A serine in a loop of pyridoxamine 5'-phosphate oxidase stood out at this site, offering a binder hydrogen bonds through both its hydroxyl and its backbone. Around it lay several lysines and a patch formed by a histidine, a leucine and a proline.

The target sequence was: MKKLDTTKLTDEQIEFFNSHLPYMATVNANGVPQVGPKASLKAIDASTIQYLEKTKSTAYANLKNGSVAAIVVADVPTHKAFRVLGHAEIHEGDDYAKKIVSGTDTPEAFVVNIKIEEIDA

The binder, a 116-residue nanobody, began as: EVQLVESGGGLVQPGRSLTLSCAASGFTVSDYFMGWYRQAPGKQRELVAAIGVGGTNYADSVKGRFTISRDNAKNSIYLQMNSLRPEDTALYYCAAVSDDSIFGYWGQGTQVTVSS

All structures and effects on binding were computed, and none was measured. Numbering runs sequentially along each chain and follows no antibody scheme.

In the starting model, binder D99 in CDR3 hydrogen-bonded to that serine, target S40, while binder D100 formed a salt bridge with target K38. Binder F33 in CDR1, N57 in CDR2 and V97 in CDR3 together covered target H20, L21 and P37. This sequence served as the first working design.

The first design, N57→S + D99→E, sent computed binding sharply down. Binder N57 had rested against target H20, and binder D99 had lain along target K38 while bonding to S40 and the backbone of A39 and S40. The new complex could not be modelled reliably. A longer acid may have overshot those partners, but the two changes could not be separated.

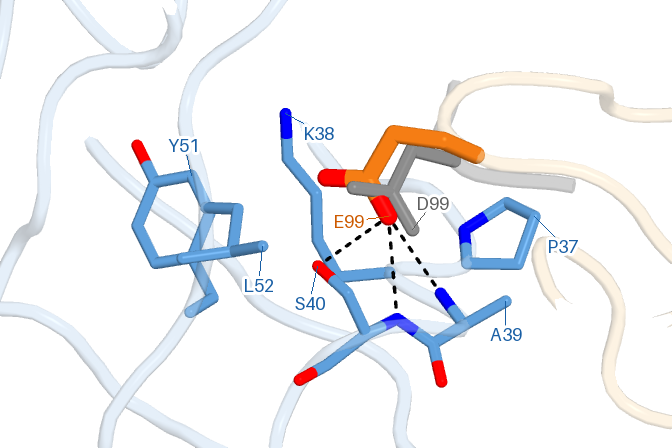
Binder D99→E is shown with the old side chain in gray, the new one in orange, and target P37, K38, A39, S40, Y51 and L52 in blue. Each close-up shows one of several predicted models, with close polar atoms joined by dashes; some don't hold up in repeat predictions, and the text doesn't count them.

N57→L + S101→V was expected to reduce affinity. Both changes replaced polar groups with hydrocarbon, one against target H20 and the other in CDR3, where the serine had only grazed target P37. The binder's placement became uncertain, so no new contacts could explain the loss.

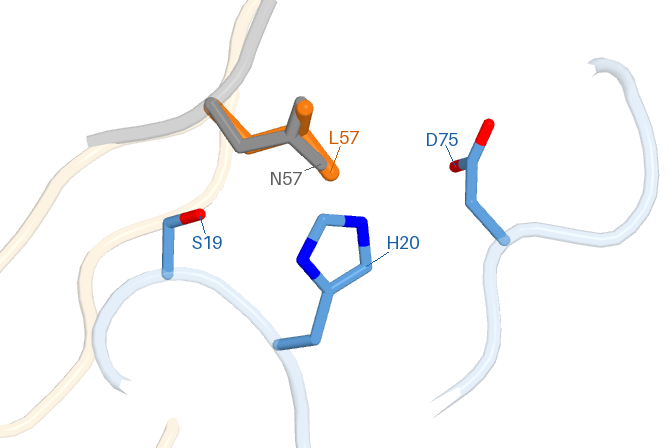
Binder N57→L is shown with target S19, H20 and D75.

With V97→L, computed binding went down. The valine had nestled against target L21 and P37, and the leucine version yielded no dependable structure. Since both side chains are hydrophobic, the likely problem was shape: leucine is longer and branches farther from the backbone.

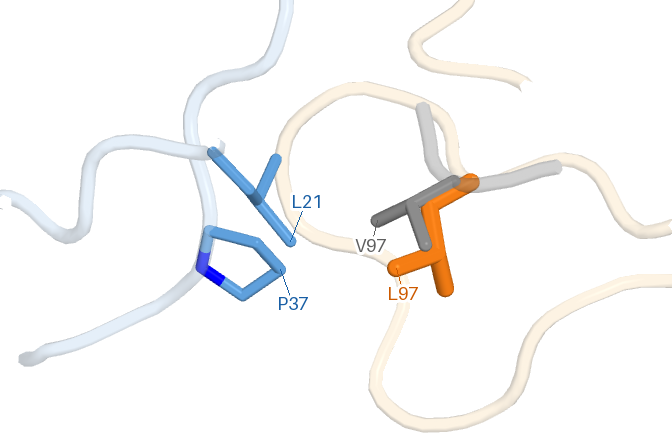
Binder V97→L appears beside target L21 and P37.

S98→G raised computed binding and entered the working design. This CDR3 residue made only glancing contact with target P37 and A39, before and after, so the contacts did not explain the gain. Glycine allows backbone angles that other residues resist, which may have helped its binder neighbours V97 and D99 settle.

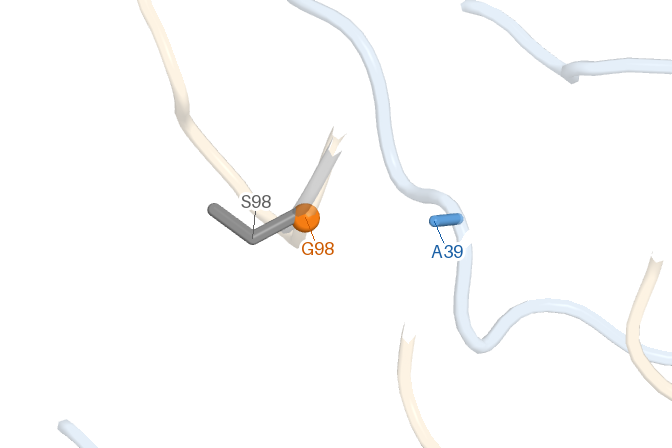
Binder S98→G is drawn next to target A39.

Y32→M + F33→L, both in CDR1, brought a large fall in computed binding. Binder position 32 still just brushed target A39, and L33 lay against target H20 and L21 as the phenylalanine had. Elsewhere, however, binder V97 lost its packing on target P37. Removing the aromatic rings may have disturbed the seating of CDR3, though either change could have been responsible.

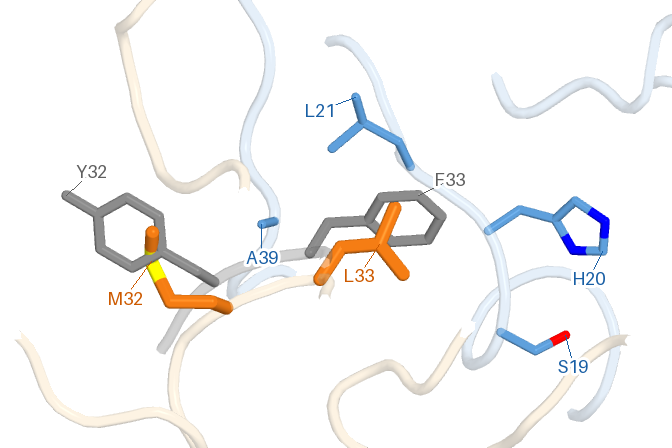
Binder Y32→M + F33→L is shown with target S19, H20, L21 and A39.

D31→E + D99→H was expected to reduce affinity greatly. Binder D31 in CDR1 had formed a salt bridge with target K54, and binder D99 had held the loop around target S40. No trustworthy arrangement emerged for the replacements. Glutamate kept the charge, whereas histidine exchanged a small acid for a ring, making it the more drastic change chemically.

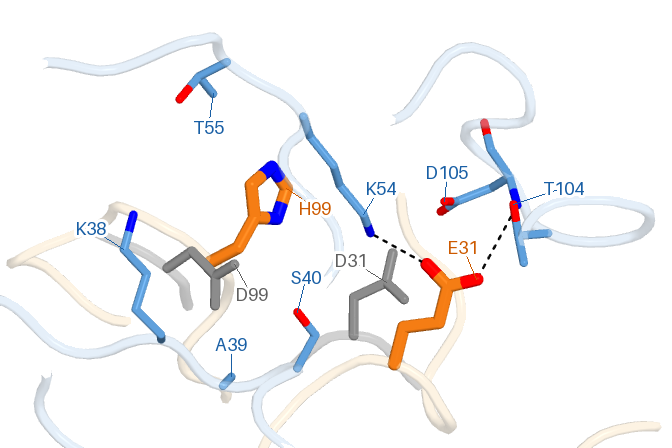
Binder D31→E + D99→H appears among target K38, A39, S40, K54, T55, T104 and D105.

Computed binding also dropped with D31→Y + D99→N. The tyrosine gave up the salt bridge to target K54 and leaned on target L52 and T104. The asparagine preserved the aspartate's contacts and added a hydrogen bond to the backbone of target L52. Losing two negative charges near target K38 and K54 may have outweighed those additions.

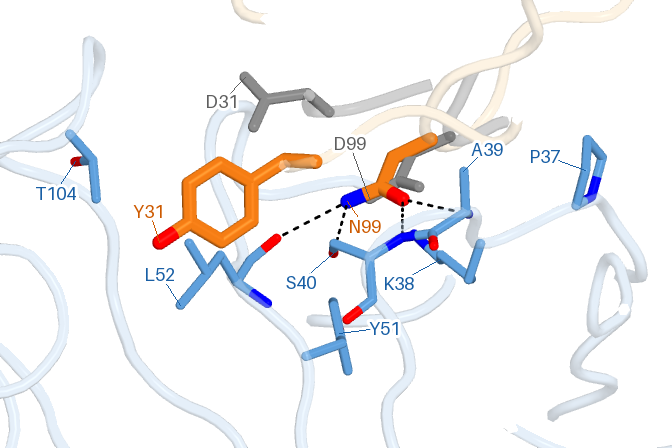
Binder D31→Y + D99→N is drawn with target P37, K38, A39, S40, Y51, L52 and T104.

N57→Q + G98→M lowered computed binding steeply. In the working design, binder N57 both hydrogen-bonded to the backbone of target S19 and packed against H20, but glutamine kept only the bond. Methionine skimmed target P37 and lost the light touch on A39. The missing packing, the loss of glycine's flexibility, or both could have accounted for the result.

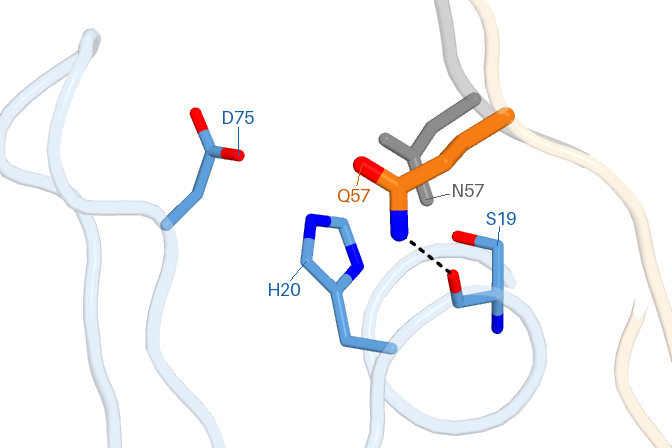
Binder N57→Q is shown near target S19, H20 and D75.

D99→Y alone was expected to reduce affinity by a wide margin. The aspartate had fitted closely against target K38, A39 and S40, whereas the tyrosine complex was too uncertain to interpret. A bulky neutral ring was presumably a poor substitute for a compact carboxylate, which readily accepts hydrogen bonds from backbone amides and hydroxyls.

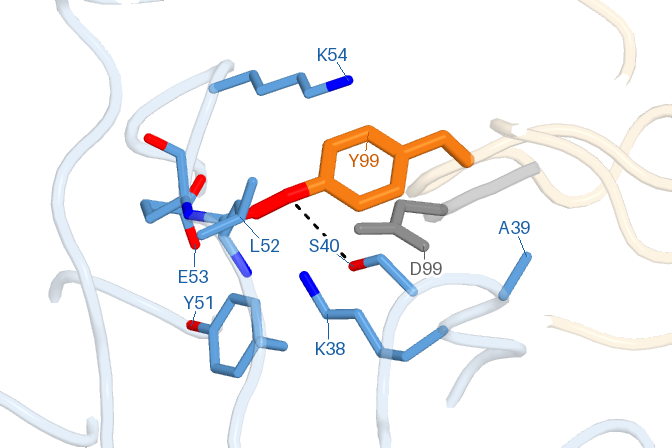
Binder D99→Y appears with target K38, A39, S40, Y51, L52, E53 and K54.

With D31→T + T56→A, computed binding went up, and both changes were carried forward. Binder T31 replaced the salt bridge to target K54 with a hydrogen bond, while position 56 in CDR2 remained at the fringe of target S19. In the starting model, binder D31 had also sat near the like charge of target D105. A neutral hydroxyl may have eased that repulsion while still engaging the lysine, although this design isolated neither change.

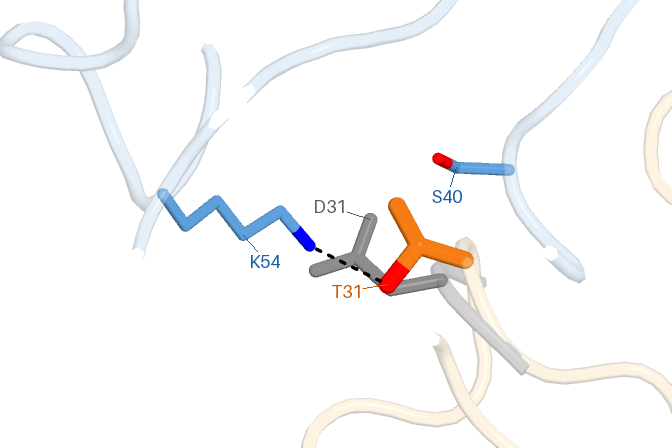
Binder D31→T is drawn beside target S40 and K54.

F33→Y + S101→Q was expected to enhance affinity, and the pair joined the working design. Binder Y33 covered target H20 and L21 just as F33 had, and binder Q101 stayed in marginal contact with target P37. The contacts thus revealed neither the reason nor the change responsible. Tyrosine did preserve the flat aromatic face that the earlier leucine had lacked.

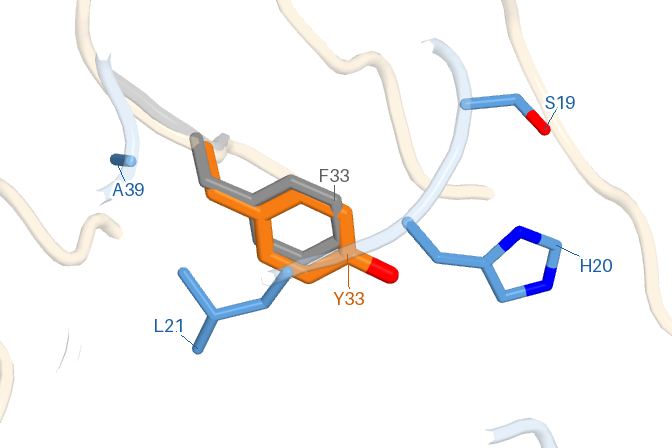
Binder F33→Y is shown with target S19, H20, L21 and A39.

N57→R took computed binding down. The arginine packed against target S19 and H20, hydrogen-bonded to H20 and reached target D75 for a salt bridge, but lost the asparagine's bond to the S19 backbone. Those new contacts may not have repaid the lost bond and the cost of immobilizing a long, charged side chain.

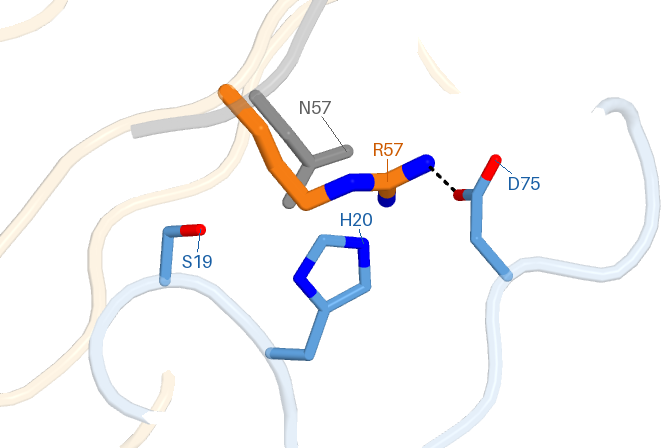
Binder N57→R appears with target S19, H20 and D75.

Y32→A + N57→R was likewise expected to reduce affinity. Arginine again traded the bond to target S19 for links to H20 and D75, and binder V53 lost a backbone hydrogen bond with target N18. Alanine, like the tyrosine, scarcely met target A39. The decline resembled that from N57→R alone, leaving no clear separate effect of position 32.

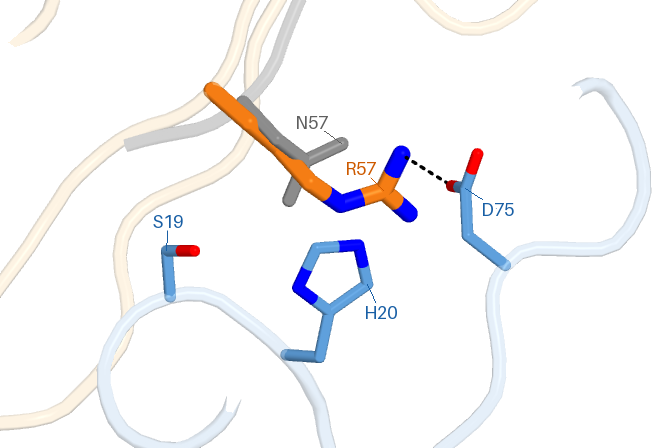
The binder's N57→R change from this pair is drawn with target S19, H20 and D75.

Computed binding fell when D99→H was made by itself. Histidine kept the contact with target K38 and the hydrogen bonds to S40, and added packing against S40 and Y51. It lost the bond to the backbone of target A39, although binder G98 gained one there. As with the neutral asparagine, plausible contacts were not enough, suggesting that the aspartate's charge mattered along with its size.

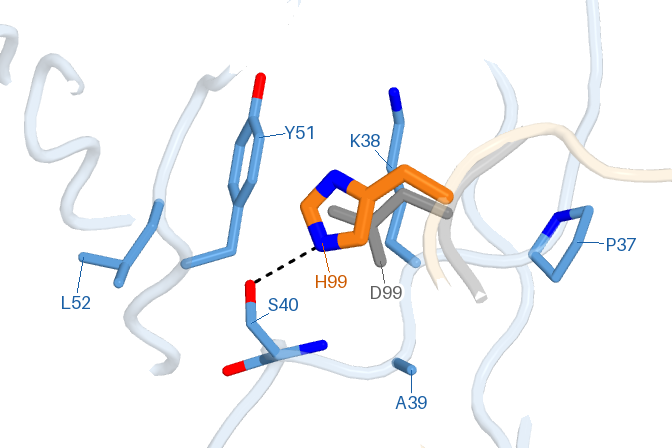
Binder D99→H is shown among target P37, K38, A39, S40, Y51 and L52.

T31→D + N57→R produced a large drop in computed binding. In the working design, binder T31 rested on target S40 as well as bonding to K54, and aspartate restored the salt bridge but gave up that packing. Arginine again reached target D75 without the bond to S19. Because this pair fared worse than N57→R alone, the aspartate probably carried its own cost.

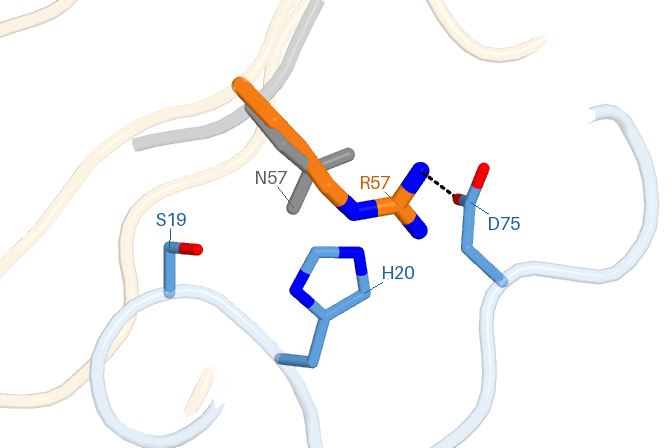
Binder N57→R is seen alongside target S19, H20 and D75.

T31→D + A56→T, which restored two starting residues, was expected to reduce affinity. Binder D31 again paired with target K54 and lacked the packing on S40, while position 56 hardly touched target S19 either way. Together with the previous design, this pointed to position 31 as the likelier cause.

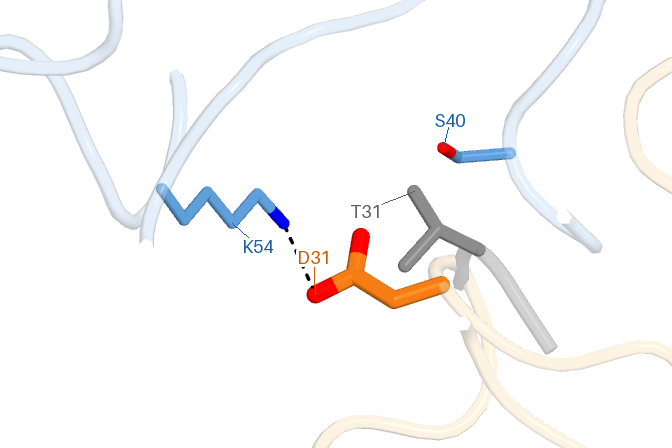
Binder T31→D is drawn with target S40 and K54.

The best design overall carried D31→T + F33→Y + T56→A + S98→G + S101→Q. Its computed binding was far above that of the start, and its interface was predicted with confidence.

Its sequence was: EVQLVESGGGLVQPGRSLTLSCAASGFTVSTYYMGWYRQAPGKQRELVAAIGVGGANYADSVKGRFTISRDNAKNSIYLQMNSLRPEDTALYYCAAVGDDQIFGYWGQGTQVTVSS

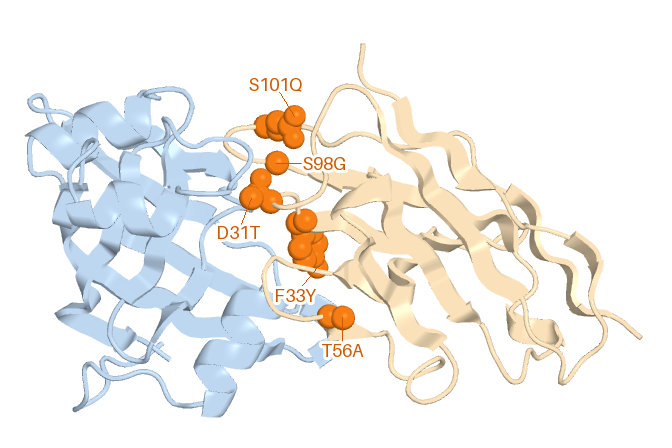
The whole final complex is shown with the target in pale blue, the binder in pale orange and the side chains that differ from the start as orange spheres.

Taken together, the predictions favored a binder that met the target's K38 to S40 loop with a short acid at position 99, and covered target H20, L21 and P37 with an aromatic ring at 33 and a compact valine at 97. They preferred asparagine at binder position 57, against target S19 and H20, and a small neutral hydroxyl at 31, beside target K54. Glycine was favored at 98, while A56 and Q101 came along without separate evidence of benefit. Binder D100, paired with target K38, and the backbone of binder V53 to G55, bonded to target N18, also carried the interface but were never varied. The predictions argued against enlarging or neutralizing binder D99, lengthening V97, replacing N57, or pursuing salt bridges from positions 31 and 57 at the expense of close packing and backbone hydrogen bonds.